# Nanobody replacements against a PadR family regulator

The target is a PadR family transcriptional regulator from Actinomycetes.

Target sequence: MEGGETRGLLSPILLLLIWNRPGHGYDLIDRLADLGVAAVEPGHVYRLLRGLERDQFLVSSWITSRAGPPRRKYEITASGLSDLKASMIRLRHLGRVLDTCVALWEEPRPPDAGPSRSRVVSWQGDSG

Starting nanobody, numbered sequentially along the chain: EVQLVESGGGLVQAGGSLRLSCVASGISISGLALAWYRQPPGNERDWVATIFEDGTKYADSVKGRFTVSRDNAKNTLYLQMNSLEPEDTATYYCWDHDNYIWGQGTLVTVSS

Co-folded model of the target and the binder:
């Protein structure tokens, strides 16, 4: 389920990584993988970064070196940090909900203490 | 629908010249950082040159022989390649740093 589960989370995660330290596109893709966010299409990441910059949550500058291509470095703005803080509150809540769901799944299912009925038959067409 | 389309590739003799074009559609290239990359047969894609709003940068292997330029009115990026060598044989791609989009490529073959 790569991509689908984390696609809605990529913008806040990218902001978090850049807040932790400034970064450029290829660096950020590797750092996403280190967090366990794998199978991310690089083009999608680059477009999200550009969108965050258009929204003024990031600023960028060029880093040039003698040895290779110029790279675009991103840094978080005050507006970006405010958005990140709001996102982290929501992500913490989501995390608690997910933990609760997994814990419920891992609990022993209560025995069927209700009226006797076939547990298999109830799926075949119970009497309304 | 942003697209980059390269053209101008072909067969050329060593020492010859060739001019590649990359036409953008769906965006204006004015103010963008655009680049040329190349992929030699059986090898990885290598950076060739980048043009910024106010400057250019070249890989050491092409300095003095290649010139990148743009024509904002025609929405086109160019690569003038002079003094071509067999090692310049590759598929050449343009790349948009700001929209992170590749072109489809145009093949350049330099024969001895």
């Amino acid at each position: 389920m790569e991509g689908g589960e984390t696609r809605g989370l990529l913008s806040p995660i990218l902001l978090l990584l850049i807040w932790n330290r400034p970064g450029h596109g290829y660096d950020l893709i590797d750092r996403l993988a280190d967090l366990g966010v794998a199978a991310v299409e690089p083009g999608h990441v680059y477009r999200l970064l550009r969108g965050l910059e258009r929204d003024q949550f990031l600023v960028s500058s060029w880093i040039t070196s003698r040895a290779g291509p110029p790279r675009r470095k991103y840094e978080i703005t005050a507006s970006g940090l405010s958005d990140l803080k709001a996102s982290m509150i929501r992500l913490r809540h989501l995390g608690r909900v997910l933990d609760t769901c997994v814990a419920l799944w891992e609990e022993p299912r209560p025995p069927d203490a209700g009226p006797s009925r076939s547990r298999v038959v109830s799926w075949q067409g119970d009497s309304g | 629908e942003v697209q980059l389309v390269e053209s101008g590739g072909g067969l050329v003799q060593a020492g010859g010249s060739l001019r590649l074009s990359c036409v953008a559609s769906g965006i204006s290239i004015s103010g963008l950082a655009l680049a040329w990359y190349r992929q030699p047969p059986g090898n990885e894609r290598d950076w060739v040159a980048t043009i910024f709003e106010d400057g250019t940068k070249y890989a050491d292997s092409v300095k003095g022989r290649f010139t990148v330029s743009r024509d904002n009115a025609k929405n086109t990026l160019y690569l003038q390649m002079n003094s071509l060598e067999p090692e310049d044989t590759a598929t050449y791609y343009c790349w948009d740093h700001d929209n992170y989009i590749w072109g489809q490529g145009t093949l350049v073959t330099v024969s001895s």

All structures and binding changes here are computed predictions, not measurements.

## Round 1: Ala33Leu + Tyr100Leu

What is the binding verdict on Ala33Leu + Tyr100Leu?

Result: Unfavorable, with weaker binding predicted than for the starting design, which remains the baseline. There, CDR1 Ala33 rests against Trp62 on a target strand, and CDR3 Tyr100 against Tyr46 on a target helix. The variant cannot be placed reliably. Crowding at 33 or loss of the ring at 100 could be responsible.

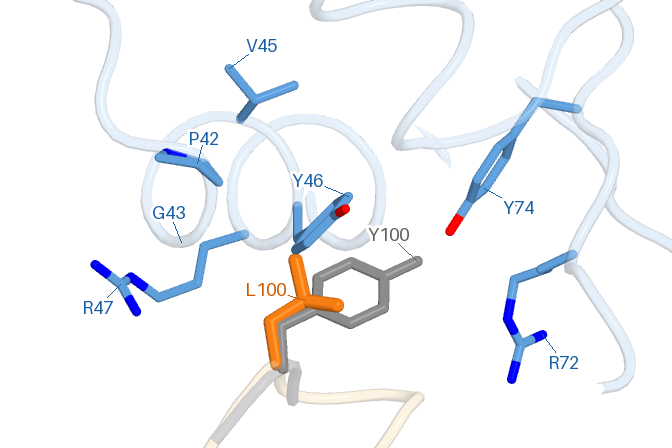
Tyr100Leu laid onto the baseline pose near target Gly43, Tyr46 and Arg47, with the old side chain gray, the new one orange and target residues blue. Throughout, dashed lines are the polar contacts of just the one model drawn; the text follows the consensus of the predictions, so the two can differ.

## Round 2: Ala33Lys + Tyr100Leu

Which direction does binding move with Ala33Lys + Tyr100Leu?

Result: Downward, by prediction, so the baseline stays. The pose is again uncertain. Lysine brings length and charge where a methyl group meets target Trp62, but both rounds share Leu100, so neither isolates position 33.

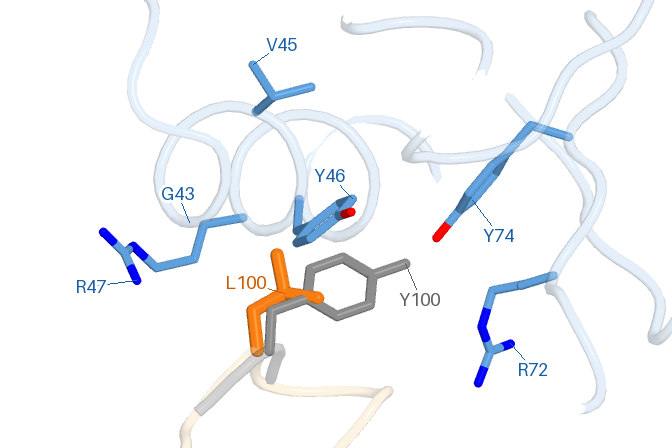
Tyr100Leu laid onto the baseline pose near target Tyr46, Arg47 and Arg72.

## Round 3: Glu53Asp

How does Glu53Asp affect complex formation?

Result: Complex formation is predicted to be essentially unaffected, and the baseline stands. Glu53, in the binder's CDR2, has no lasting target contact, so shortening it while keeping its charge plausibly costs little. The variant's pose is unresolved.

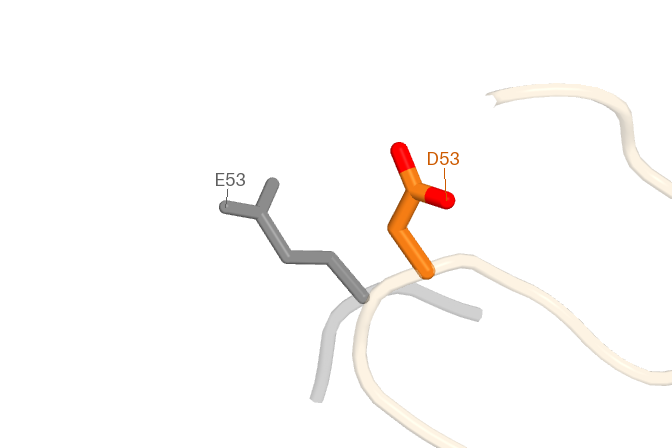
Glu53Asp, with no target residue close enough to draw.

## Round 4: Tyr100His

Would Tyr100His hurt how this binder sticks to the target?

Result: No real effect is predicted, and Tyr100 is kept. Histidine is also a flat ring with polar atoms and might stand in against target Tyr46, though no dependable pose confirms this.

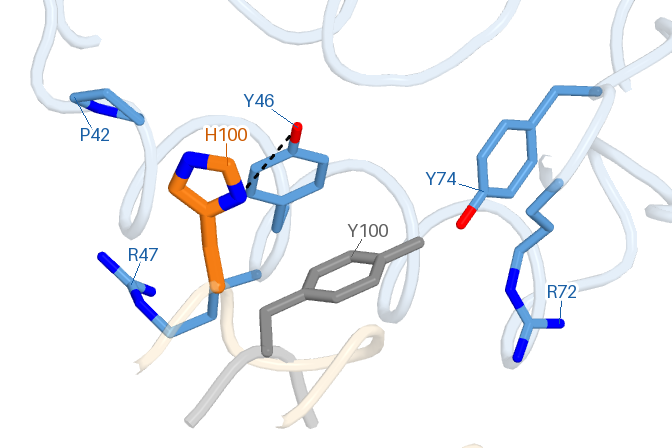
Tyr100His near target Pro42, Tyr46 and Arg47.

## Round 5: Asp98Glu + Tyr100Val

What happens to binding in the Asp98Glu + Tyr100Val variant?

Result: It is predicted to go down, so neither replacement is kept. Baseline Asp98, in CDR3, forms salt bridges with target Arg50 and Arg72. It also packs against Arg50 and hydrogen-bonds to it through the binder's backbone. Glutamate may hold the charge too far out, while valine removes the ring facing target Tyr46. The variant's placement is uncertain, and either could matter.

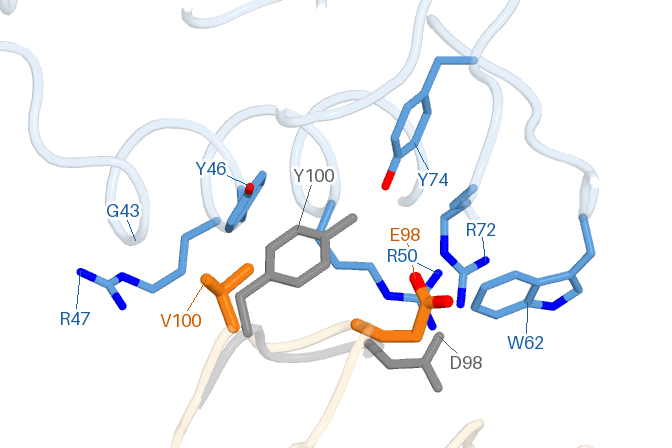
Asp98Glu + Tyr100Val laid onto the baseline pose near target Tyr46, Arg50 and Arg72.

## Round 6: Asp98Trp

Could Asp98Trp weaken the interaction with the target?

Result: Yes, it is predicted to, and Asp98 stays. No trustworthy pose emerges, but a bulky, neutral indole cannot form salt bridges with target Arg50 and Arg72. Made alone, this replacement suggests that the small acid matters.

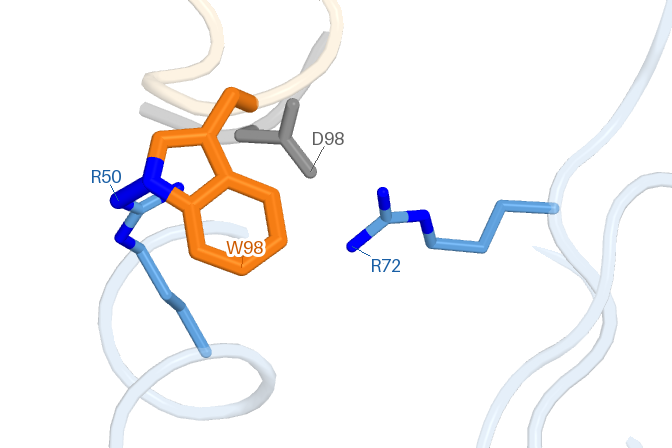
Asp98Trp beside target Arg50 and Arg72.

## Round 7: Phe52Ile + Lys57Asp

What is the verdict on Phe52Ile + Lys57Asp?

Result: Unfavorable, with weaker predicted binding and no change of baseline. In the binder's CDR2, Phe52 packs against target Trp62 and Pro70. Lys57 lies along the target loop at Thr64 and Pro70, hydrogen-bonding to the Ser65 backbone. Isoleucine lacks the flat ring, and aspartate lacks lysine's reach and donor group. Either loss could explain the result, though the variant has no settled pose.

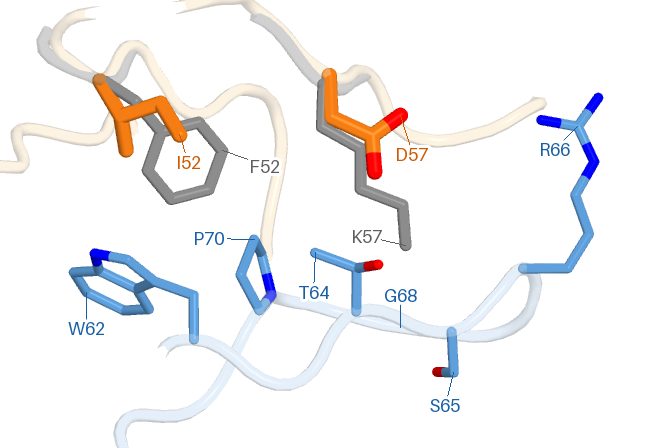
Phe52Ile + Lys57Asp laid onto the baseline pose near target Trp62, Thr64, Ser65 and Pro70.

## Round 8: Ala33Val + Phe52Gln

Which way does binding move with Ala33Val + Phe52Gln?

Result: Downward in the prediction, so the baseline holds. Both original residues touch target Trp62, and Phe52 also meets Pro70. Valine may crowd this patch, or polar glutamine may cover it less well than a ring. The modelled complex is too uncertain to say which.

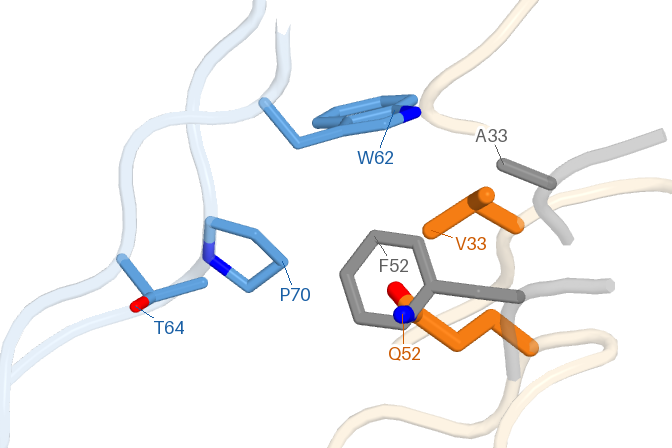
Ala33Val + Phe52Gln near target Trp62, Thr64 and Pro70.

## Round 9: Asp98Tyr

What outcome does Asp98Tyr have for complex formation?

Result: Complex formation is predicted to be disfavored, and Asp98 is retained. The variant cannot be positioned with confidence. Aromatic rings can stack against arginine, but as with tryptophan, that apparently does not make up for losing the charge pairing with target Arg50 and Arg72.

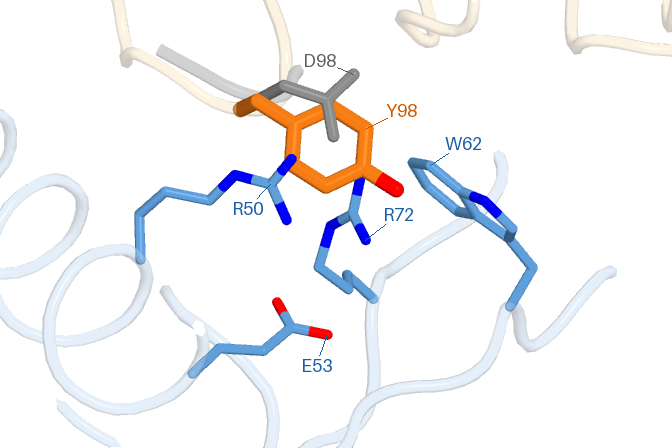
Asp98Tyr laid onto the baseline pose near target Arg50, Trp62 and Arg72.

## Round 10: His97Asn + Asn99Tyr

Would His97Asn + Asn99Tyr hurt the binder's hold on the target?

Result: No, the pair is predicted to help, and it becomes the baseline. In CDR3, Asn97 packs against target Trp62 just as histidine does. Asn99 only grazes target Arg47, and Tyr99 lightly brushes both Arg47 and Gly43. The larger ring may cover more of the helix, but these small contact changes do not clearly explain the gain or assign it to either replacement.

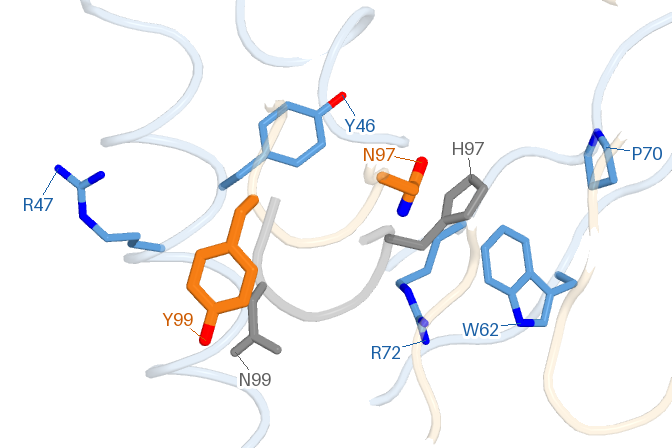
His97Asn + Asn99Tyr near target Tyr46, Arg47, Trp62 and Pro70.

## Round 11: Asn97Gln

What happens to binding with Asn97Gln?

Result: It is predicted to go up, and Gln97 joins the baseline. The binder residue keeps its packing against target Trp62 and adds a hydrogen bond to the backbone of target Pro70. Glutamine carries the same amide as asparagine on a chain one carbon longer, which probably brings that backbone within reach.

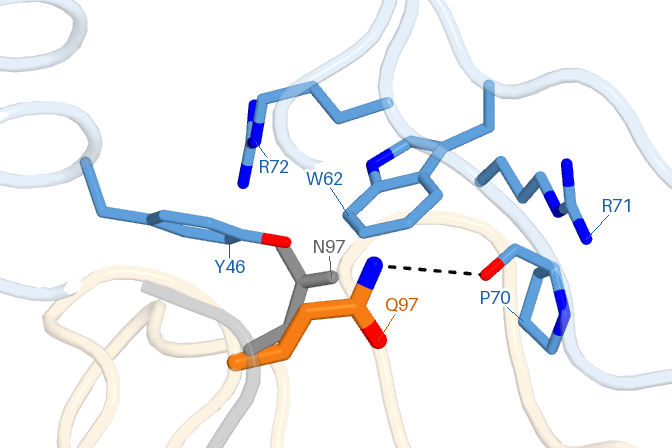
Asn97Gln near target Trp62, Pro70 and Arg72.

## Round 12: Tyr99Gln

Could Tyr99Gln weaken the interaction?

Result: Yes, a weaker interaction is predicted, so Tyr99 stays. In the current baseline, its ring packs against target Arg47. Gln99 trades that packing for a hydrogen bond from its own backbone to Arg47. A broad aromatic face seems to be worth more here than the new bond.

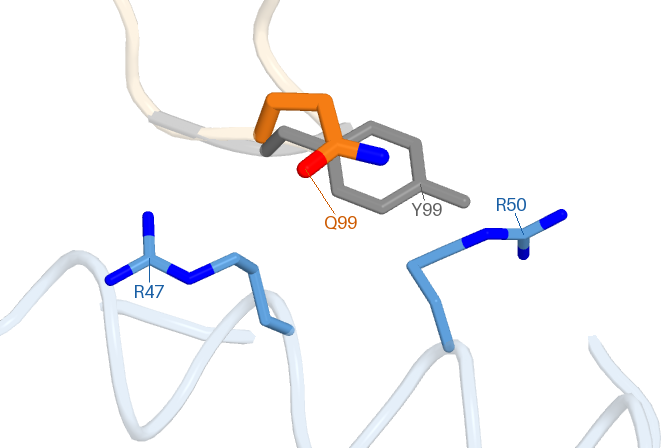
Tyr99Gln beside target Arg47 and Arg50.

## Round 13: Asp98Glu + Tyr100Phe

What is the binding verdict on Asp98Glu + Tyr100Phe?

Result: Strongly unfavorable, with much weaker binding predicted, and the baseline is unchanged. Its Asp98 packs against target Arg50 and forms a salt bridge with Arg72, while Tyr100 covers target Pro42, Gly43 and Tyr46. Adding a methylene and removing a hydroxyl look conservative, yet the variant has no reliable pose. Acid length, ring polarity or both may matter.

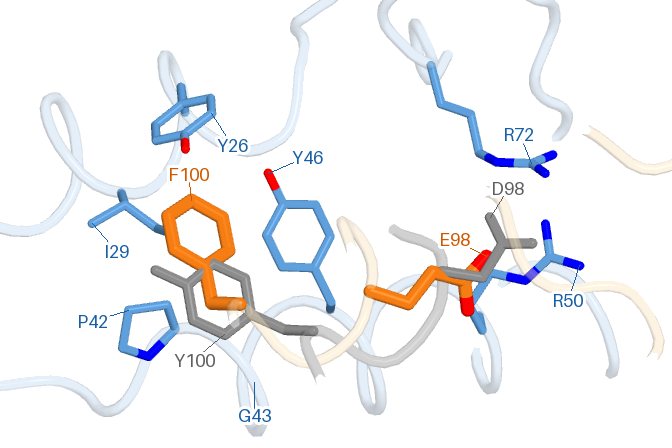
Asp98Glu + Tyr100Phe near target Pro42, Tyr46, Arg50 and Arg72.

## Round 14: Thr50Phe + Tyr99Asp

In which direction does Thr50Phe + Tyr99Asp move binding?

Result: Downward, as modelled, and both are dropped. The binder's CDR2 Thr50 touches target Pro70, and phenylalanine extends this to Pro69. Asp99 gives up the packing on target Arg47 for a salt bridge with Arg50. The new contacts look attractive but bring no net benefit. Losing the ring at 99 would fit round 12, although Phe50 could also contribute.

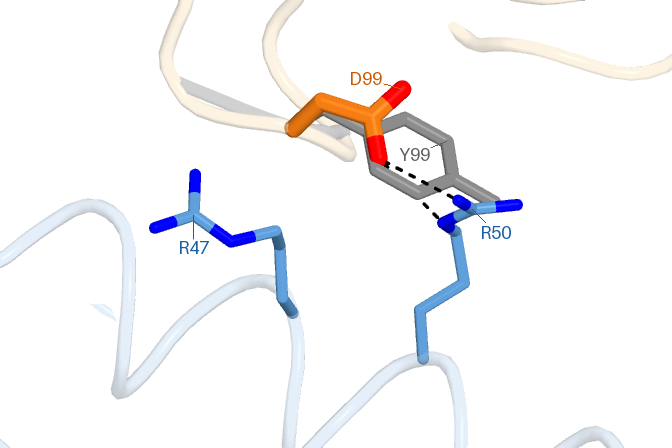
Tyr99Asp beside target Arg47 and Arg50.

## Round 15: Asp98Pro + Tyr99Phe

How does complex formation respond to Asp98Pro + Tyr99Phe?

Result: It is predicted to be heavily disfavored, so the baseline remains. The variant's position is undetermined. Proline removes the charge that pairs with target Arg72 and constrains the CDR3 backbone, whereas phenylalanine keeps a ring that could meet target Arg47. Rounds 6 and 9 make Pro98 the likelier cause, but Phe99 is not tested alone.

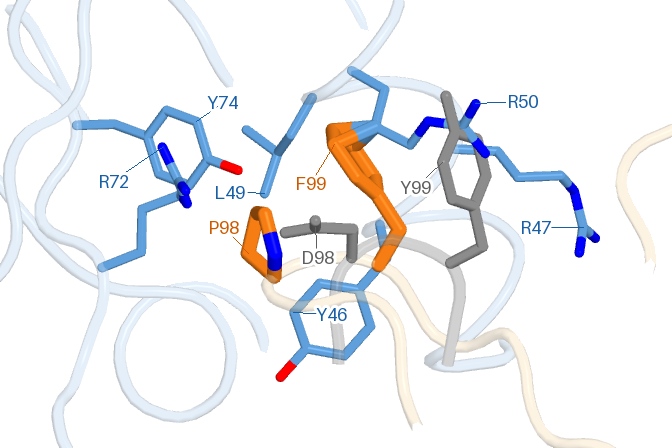
Asp98Pro + Tyr99Phe near target Arg47, Arg50 and Arg72.

## Round 16: Phe52Tyr + Asp54Gly

Would Phe52Tyr + Asp54Gly hurt how the binder sticks?

Result: No, it is expected to help, and both CDR2 replacements enter the baseline. Tyr52 keeps phenylalanine's packing against target Trp62 and Pro70 but loses its contact with Thr64. Asp54 touches Trp62, while Gly54 has no consistent partner. The contacts do not account for the gain. Glycine might relax the loop or remove an acid from a nonpolar surface, but neither replacement is isolated.

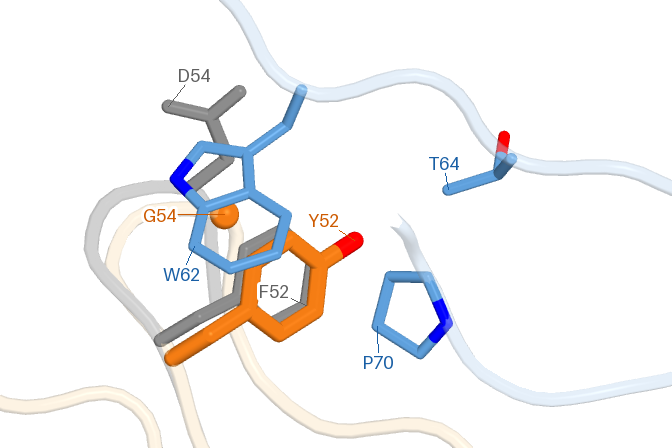
Phe52Tyr + Asp54Gly near target Trp62, Thr64 and Pro70.

## Round 17: Tyr100Leu

What happens to binding in the Tyr100Leu variant?

Result: It is predicted to fall sharply, so Tyr100 is kept. Leucine retains target Pro42 and picks up Tyr26, but loses Gly43 and Tyr46. Elsewhere, binder Glu53 gains a salt bridge with target Arg72 and binder Asp98 meets Tyr46, suggesting a shifted pose that fails to compensate. Given histidine's neutral result on the starting design, this site seems to prefer a flat ring with a polar group.

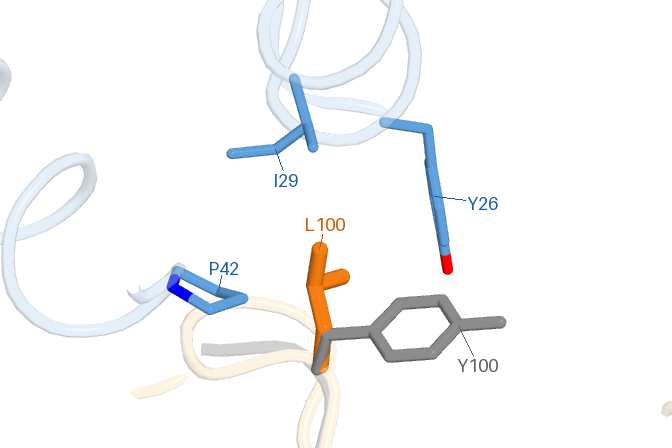
Tyr100Leu near target Tyr26, Ile29 and Pro42, with the old binder laid onto the new pose.

## Round 18: Glu53Asp + Gly55Lys

Could Glu53Asp + Gly55Lys weaken the interaction?

Result: Unlikely, as predicted binding stays similar, and the baseline is retained. In CDR2, Asp53 packs against target Trp62, which glutamate only skims. Neither glycine nor lysine at 55 engages the target steadily. The binder's framework Trp47 gains contact with target Pro70, but these adjustments appear to count for little.

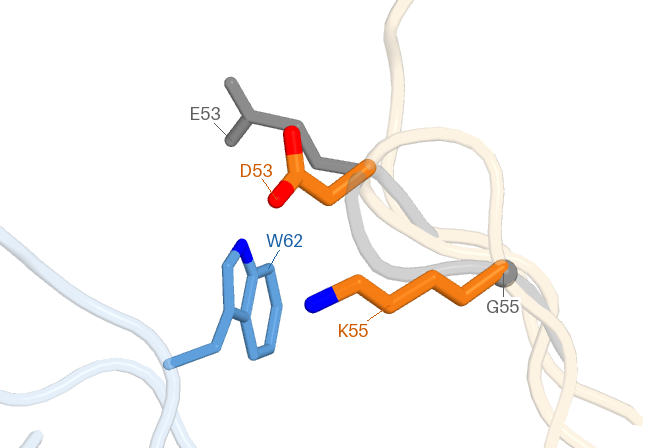
Glu53Asp + Gly55Lys near target Trp62.

## The final design

The best design is the baseline from round 16, carrying Phe52Tyr + Asp54Gly + His97Gln + Asn99Tyr relative to the start. Its predicted binding is far better than the starting design's, and its modelled interface is moderately confident.

Final sequence: EVQLVESGGGLVQAGGSLRLSCVASGISISGLALAWYRQPPGNERDWVATIYEGGTKYADSVKGRFTVSRDNAKNTLYLQMNSLEPEDTATYYCWDQDYYIWGQGTLVTVSS

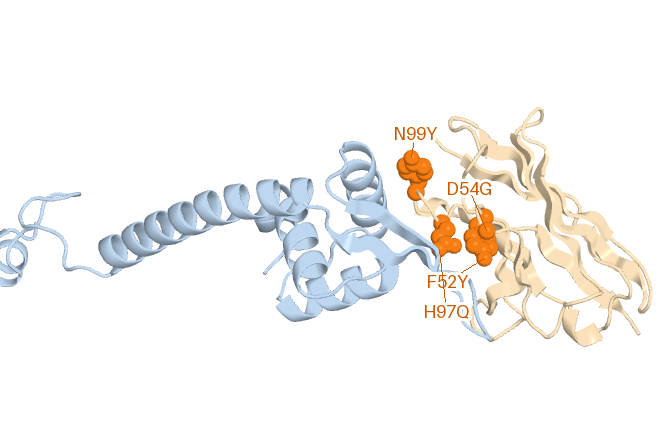
The final complex, with the target pale blue, the binder pale orange and side chains that differ from the start as orange spheres.

## What this target wants from a binder

Around target Trp62 and Pro70, the predictions favor an aromatic ring at binder position 52 and glutamine at 97, long enough to hydrogen-bond to the Pro70 backbone. Tyr52 is supported only together with Gly54. Ala33 completes this patch, and larger residues there fare worse, though always in paired replacements.

Along the target loop, the final model has binder Trp47 against Gly68 and Pro69, and Thr50 against Pro70. Lys57 also touches Pro70 and hydrogen-bonds to the Ser65 and Gly68 backbones. None of these positions is tested alone.

At the target helix and nearby Arg72, the predictions favor an acid and two rings in CDR3. Asp98 pairs with Arg72 and packs against Arg50. Tyr99 lies against an arginine, Arg47 in earlier models and Arg50 in the final one. Tyr100 covers Pro42, Gly43 and Tyr46.

The predictions argue against bulky aromatics at 98, glutamine at 99 and leucine at 100. Glutamate or proline at 98 and aspartate at 57 or 99 also warrant caution, on evidence from pairs alone. Positions 53 and 55 appear tolerant of the replacements tried, and an added hydrogen bond or salt bridge does not guarantee a predicted gain when it costs aromatic packing.